# A nanobody against the bacterial protein ThiS

The starting design was a 117-residue nanobody modelled against the strands and adjoining loops of ThiS, a bacterial thiamine biosynthesis protein.

Target sequence: MKVRVLKLGHAAKEVEVGAGTTVEEALQASGIEQDGYSVTVNGVGANLSASTREGDVIALVPKVEGGN

Starting binder: QVQLQESGGGLVQPGGSLRLSCAASGSISALDYGGWYRQAPGKQREPVAISLGERTILYAEPVKGRFTISRDNAQNKVYLQMNSLKPEDTAVYYCWLFDVDYLHQSWGQGTQVTVSS

Predicted starting complex, target first:
């Protein structure tokens, strides 16, 4: 299945991943570094452990205040 | 290719207001991922107000309650209404757009906003 990884202001890539692939695994497959950026999936905050689905947009957003 | 042009920047006193506009032209599929960044001298470019998909909007904490992002899909424009401006809002403001289908991020040339007495 295909997912898209966007690091806001830096890079974007489409990656092919298997069923059950997590956000973290998809990020690793993309080669795009998180660098403390917050993670969203389709615009909604998500954990690195969340599962991905076909056509997901994983967006890395620069930290905003209170992101911890 | 998408081309972005900002307008509406300028010099304003503290407590004042400005409305920034961003006109998008070229091959645009949607305005779902778009917004505004800013860069103050000597600092990294940072997001200010970002639309992530159809219904999610994120604001940087220092601007919450003062800035409002909006868009006009019919005219391919994105706006930033800036109220209660403070000197720390002084920066070059950049329009940003991500085309999900083509995996391209586009930036405007920037518009200067200066908040000073």
């Amino acid at each position: 299945m295909k997912v898209r990884v966007l690091k806001l202001g830096h890079a974007a890539k489409e990656v092919e991943v298997g069923a059950g692939t997590t956000v973290e695994e998809a990020l690793q497959a993309s080669g795009i570094e998180q660098d403390g950026y917050s993670v969203t999936v389709n615009g909604v905050g998500a954990n690195l452990s969340a599962s991905t689905r076909e056509g997901d947009v994983i967006a890395l957003v620069p930290k905003v205040e209170g992101g911890n | 290719q998408v081309q972005l042009q900002e307008s509406g920047g300028g010099l304003v006193q503290p407590g004042g207001s400005l409305r920034l506009s961003c006109a998008a032209s070229g091959s645009i599929s949607a305005l779902d991922y778009g917004g505004w960044y800013r860069q103050a001298p000597g600092k990294q470019r940072e997001p200010v107000a970002i639309s992530l998909g159809e219904r999610t909007i994120l604001y940087a904490e220092p601007v919450k309650g003062r800035f409002t992002i909006s868009r006009d899909n019919a005219q391919n424009k994105v706006y930033l209404q800036m109220n209660s401006l403070k000197p720390e809002d002084t920066a070059v403001y950049y329009c940003w757009l991500f085309d999900v289908d083509y995996l391209h991020q586009s930036w405007g040339q920037g518009t200067q906003v200066t908040v000073s007495s």

All complexes were computed, and all binding outcomes were predictions rather than measurements. Numbering runs sequentially along each chain, without an antibody scheme, and residues belong to the binder unless assigned to the target.

In CDR3, W96 and F98 covered target L6, L8 and A12, V100 met target R4, and L103 lay across target R4, K13 and E14. Q105 touched target L6 and hydrogen-bonded to the target backbone at K7, G9 and A11. Y33 of CDR1 rested on target V57. In CDR2, I50, L52 and L58 covered target L8 and V61, while T56 bonded to the backbone of target G43. Framework residues P47 and W107 met target P62 and G9, respectively.

Each design was made from, and compared with, the best so far, called the reference.

## CDR3 along the target's strands

When F98->E and V100->Y were put into the binder, predicted affinity fell. F98 had covered target L6 and A12, and V100 had met target R4. The variant could not be placed reliably, so its contacts offered no way to divide the blame.

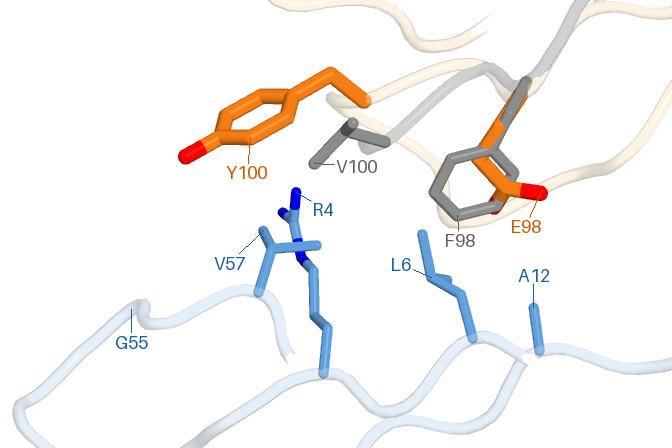
F98->E and V100->Y near target R4, L6, A12 and V57, with old side chains gray, new ones orange and target residues blue. The close-ups each come from a single predicted structure, whose polar contacts are dashed; the description keeps to bonds found in a majority of the models.

After V100->Q, the binder showed about the same predicted affinity as the reference. Position 100 exchanged packing against target R4 for a backbone hydrogen bond to it and reached target V57, while Y33 bonded to the backbone of target G43. The new contacts brought no clear advantage, and the edit was not kept.

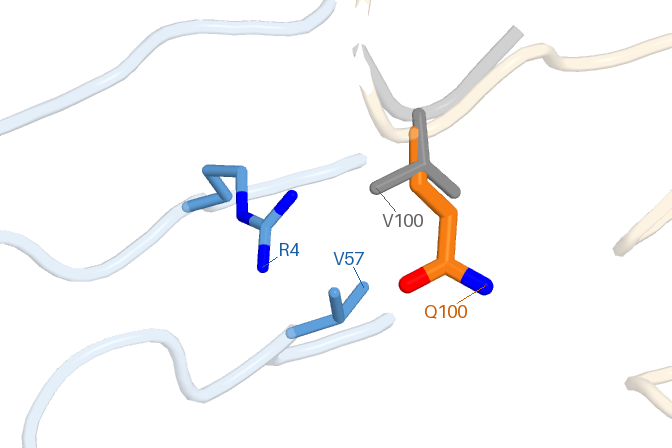
V100->Q beside target R4 and V57.

Given F98->D, the binder was expected to bind about as well as before. Aspartate kept target L6 and traded target A12 for L8. Y33 and I50 gained packing while L58 and Q105 lost contacts, changes that may have offset each other. The aromatic ring seemed dispensable, though the reference retained it.

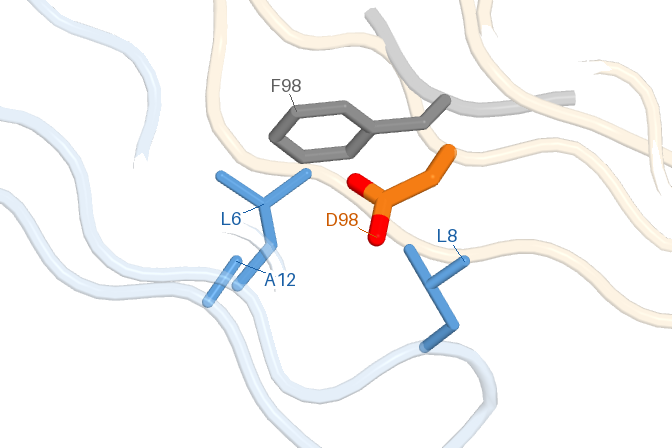
F98->D beside target L6, L8 and A12.

As a result of D101->V and L103->Q, much predicted affinity was lost. D101 had only grazed target R4, whereas L103 had spanned target R4, K13 and E14. No dependable pose emerged. Removing a negative charge near arginine, or making position 103 polar, could each have contributed.

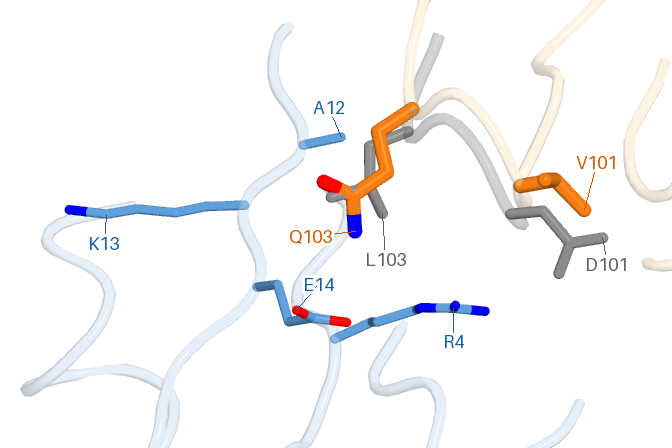
D101->V and L103->Q near target R4, A12, K13 and E14.

## CDR1 and its partners in CDR2 and CDR3

The variant with Y33->H and F98->V was predicted to bind about as strongly as the reference, and was not kept. Position 33 moved from target V57 to L8, and V98 held target L6 but not A12. Q105 left target L6, while I50 gained target P62 and R55 engaged target N42 and V44, perhaps compensating for the smaller side chains.

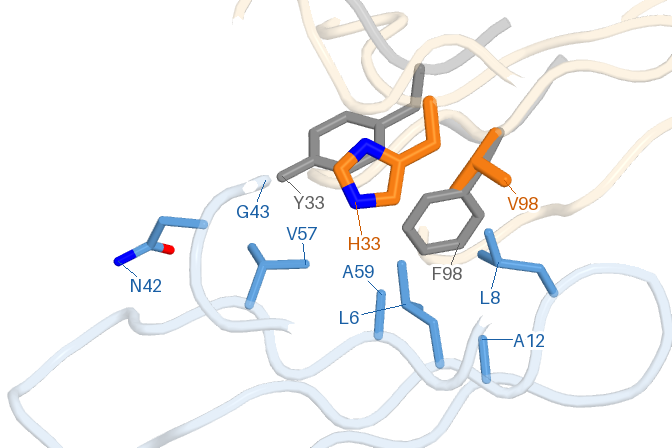
Y33->H and F98->V among target L6, L8, A12, N42 and V57.

When Y33->M and L103->S were introduced, computed affinity fell. The ring on target V57 became a flexible chain, and the leucine across target R4, K13 and E14 became small and polar. Lost packing was a plausible cause, but there was no trustworthy pose to confirm it.

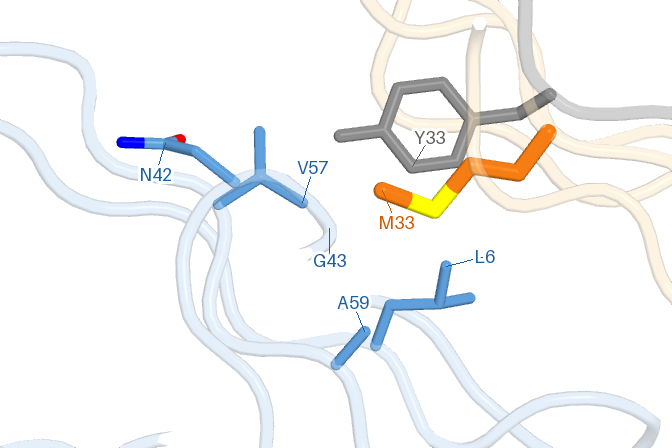
Y33->M near target L6, N42, G43, V57 and A59.

After Y33->N and L58->I, the binder showed a large predicted loss relative to the reference. The original residues had rested on target V57 and V61, respectively, and the variant's placement was uncertain. Either the shorter, polar asparagine or the altered branching of isoleucine might have fitted these valines poorly.

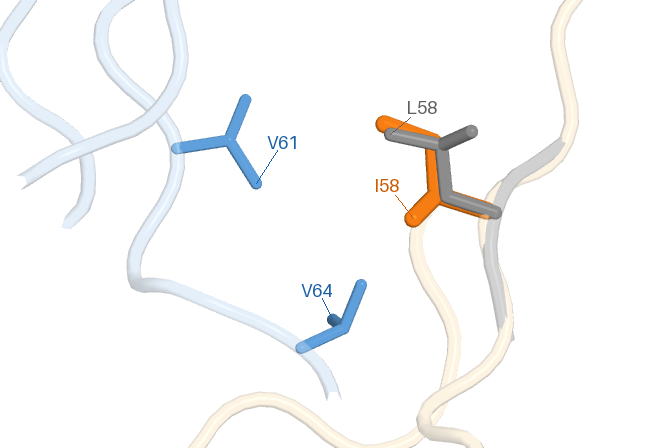
L58->I near target V61 and V64, with the variant laid onto the earlier design's pose.

Given Y33->S and L103->Y, the binder was expected to bind far worse. Serine may have been too short to cover target V57, and tyrosine too bulky beside target K13 and E14. Without a reliable pose, both remained inferences.

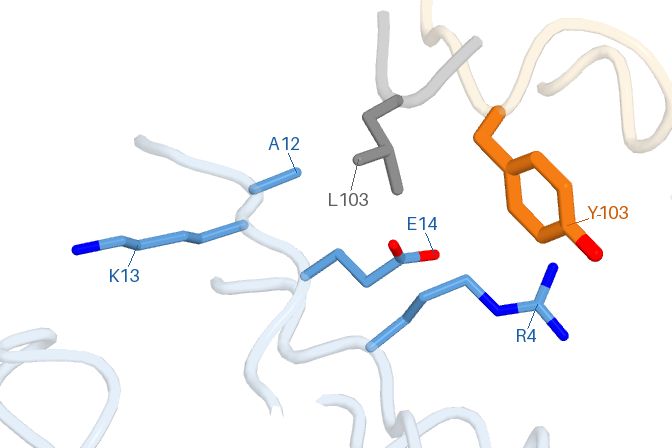
L103->Y near target R4, A12, K13 and E14, superimposed on the earlier design's pose.

As a result of F98->L and L103->N, predicted affinity dropped sharply, and no convincing complex was found. Position 98, on target L6 and A12, had already tolerated aspartate and valine. Suspicion therefore fell more on asparagine at 103, although this design did not isolate it.

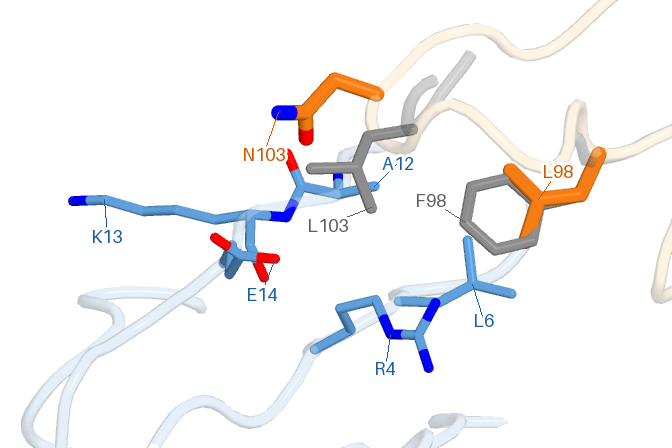
F98->L and L103->N near target R4, L6, A12, K13 and E14, overlaid on the earlier design's pose.

The variant with Y33->N and L103->D was predicted to bind far less strongly than the reference, which was still the starting design. Both packing residues became short and polar, and the new contacts could not be established. Charged residues such as target R4, K13 and E14 have hydrocarbon stems, which may explain why leucine had suited this spot.

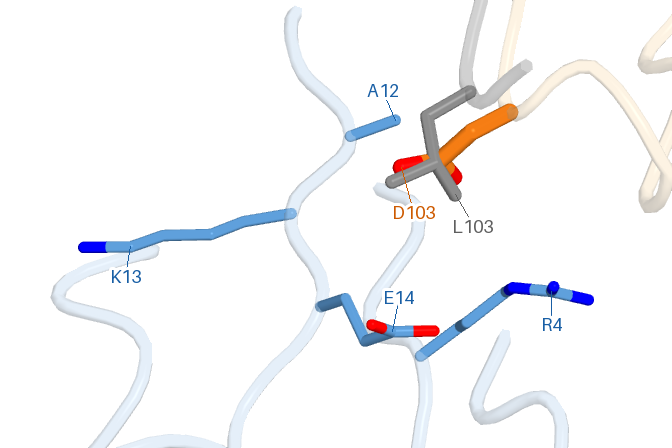
L103->D beside target R4, A12, K13 and E14.

When L58->Y and L103->V were put into the binder, predicted affinity rose, and this design became the reference. The larger Y58 kept target V61 and added P62, a proline being a good partner for an aromatic ring. V103 stayed on target K13 and E14 but traded R4 for A12.

The pose also shifted. Y33 reached target A59, and framework Y37 packed against target G9 and bonded to its backbone. T56 and Q105 lost their hydrogen bonds to target G43 and G9, respectively, and Q105 left target L6. A better overall fit seemed likely, but neither edit could be credited alone.

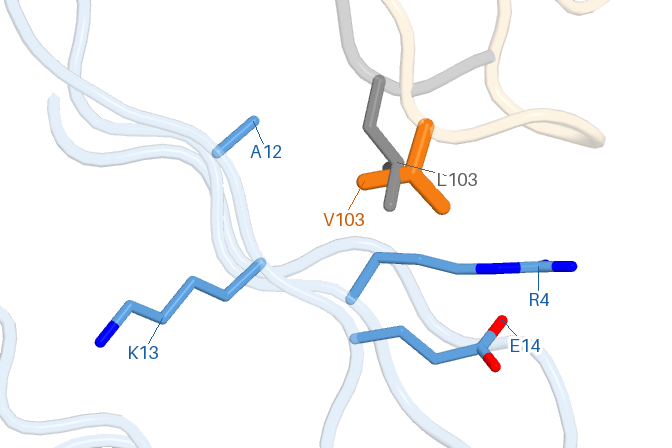
L103->V beside target R4, A12, K13 and E14.

## The rim of the interface and the loop near target R4

After G34->V in CDR1 and Y102->L in CDR3, the binder showed a predicted gain over the reference, and both edits were carried forward. Neither position touched the target consistently before or after, so contacts did not explain the result. An effect on loop shape was one possibility.

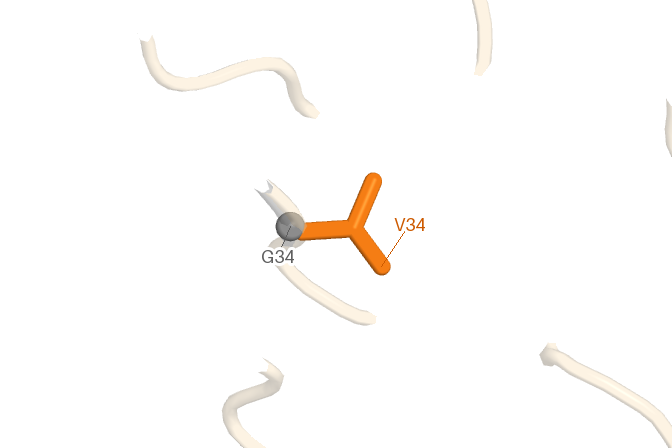
G34->V, with no target residue close enough to be drawn.

Given D101->S, the binder was expected to bind worse. Aspartate had brushed target R4, whereas serine made no lasting contact, and new packing of P47 on target P62 did not make up the difference. This single edit suggested that D101 helped through charge attraction or loop shape despite its light touch.

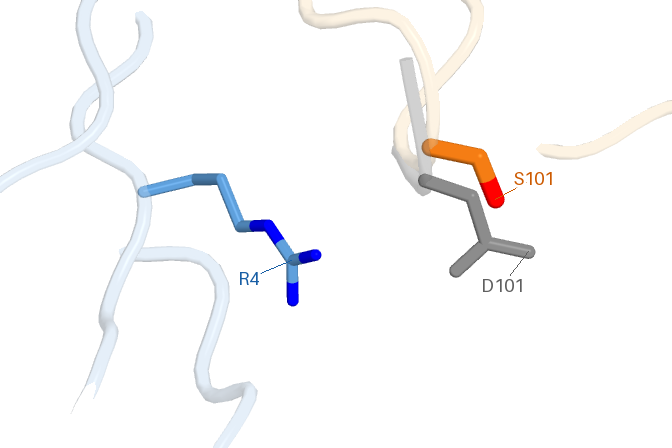
D101->S near target R4.

As a result of V100->P, predicted affinity was gained, and this design became the reference. V100 had by then been packing on target R4 and V57, with a hydrogen bond from its backbone to R4. Proline kept that bond and the contact with target V57 but gave up packing on the arginine. Since nothing was added, its ring may have helped by holding CDR3 in a suitable conformation.

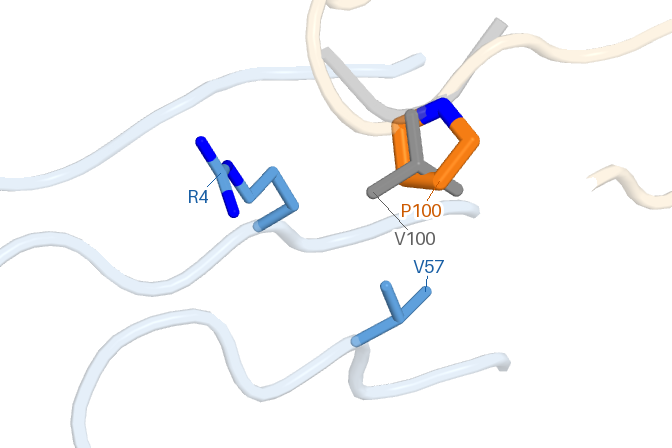
V100->P beside target R4 and V57.

## The CDR2 flank and the middle of CDR3

The variant with I57->L and D101->L was predicted to bind less strongly than the reference. I57 had skimmed target G43 and V61; L57 settled against G43, but L52 lost its contact with target N42. L101 still grazed target R4, now without a charge. The loss agreed with a role for D101, though the CDR2 edit could also have contributed.

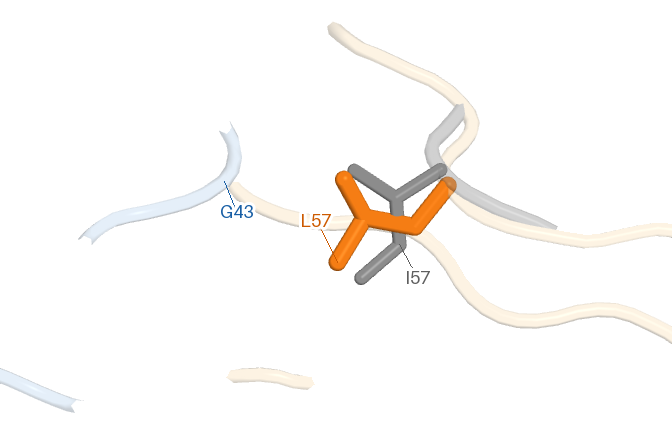
I57->L beside target G43.

When Y59->M was put into CDR2, computed affinity fell. Tyrosine had lightly touched target V64, and methionine made no steady contact, although Y58 gained target L8. These small changes explained little, and the ring may instead have supported the binder's own structure.

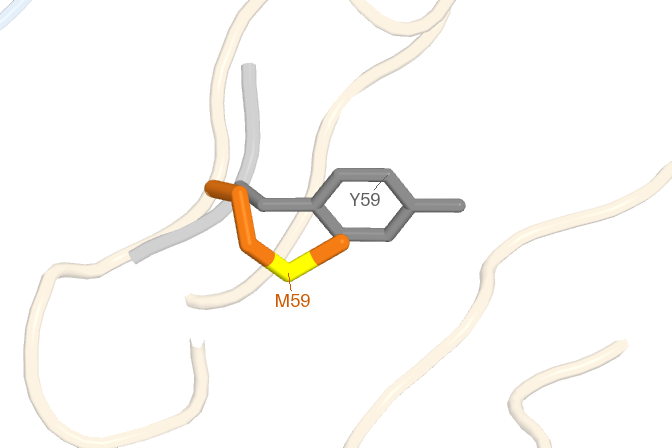
Y59->M, with no target residue near enough to be shown.

After F98->V and P100->D, the binder showed a large predicted loss. V98 held target L6 but not A12, and D100 lost both the bond to target R4 and the packing on target V57. The pose shifted: Y33 moved from target V57 to L8, while L52 and Y58 left target N42 and V61. Y37 gained a bond to the backbone of target L8, and P47 met target P62. Valine at 98 had been tolerated earlier, in a different background, so replacing proline was the likelier cause, though an unproven one.

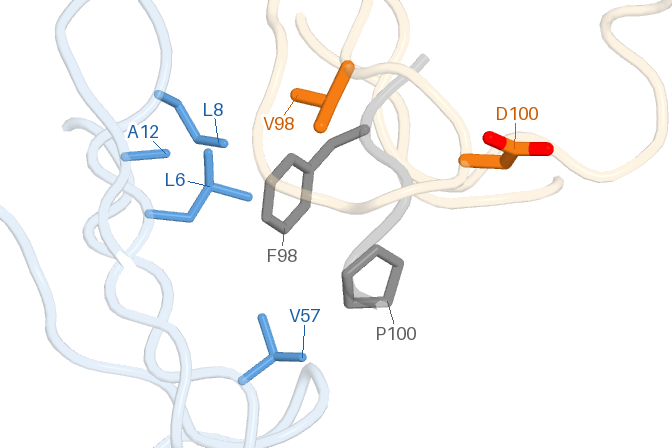
F98->V and P100->D near target L6, L8, A12 and V57.

## The interface as a whole

The best design carried G34->V, L58->Y, V100->P, Y102->L and L103->V. It was predicted to bind far better than the start, and its interface was modelled with confidence.

Final binder: QVQLQESGGGLVQPGGSLRLSCAASGSISALDYVGWYRQAPGKQREPVAISLGERTIYYAEPVKGRFTISRDNAQNKVYLQMNSLKPEDTAVYYCWLFDPDLVHQSWGQGTQVTVSS

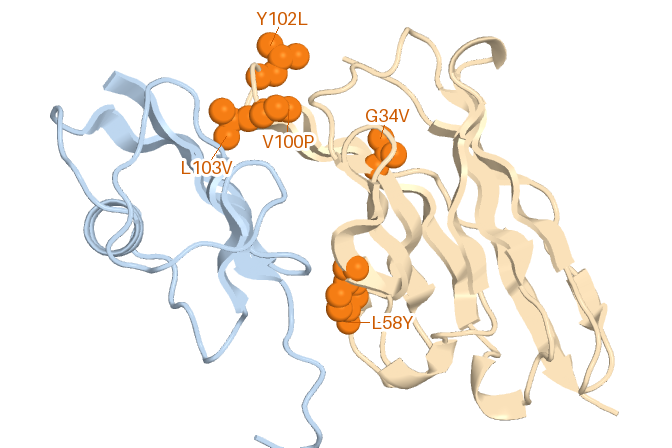
The whole final complex, with the target pale blue, the binder pale orange and side chains that differ from the start as orange spheres.

The predictions favored broad nonpolar coverage of this target. Y33 lay on target L6, V57 and A59, while I50, W96 and F98 together covered target L6, L8 and A12. Along the target's loops, Y37 bonded to the backbone of target G9, L52 met target N42, and E61 reached target V64. Position 98 accepted smaller side chains in some designs, without benefit.

Single edits supported rigid proline at 100, acidic aspartate at 101 and aromatic tyrosine at 59. An aromatic residue at 58, over target V61 and P62, was favored together with a compact aliphatic residue at 103, against target A12, K13 and E14. V34 and L102 were likewise favored only as a pair.

The predictions argued against polar or aromatic residues at 103, small polar residues at 33 and aspartate at 100, all on evidence from paired edits. They also favored leaving D101 and Y59 in place, however lightly those residues touched the target.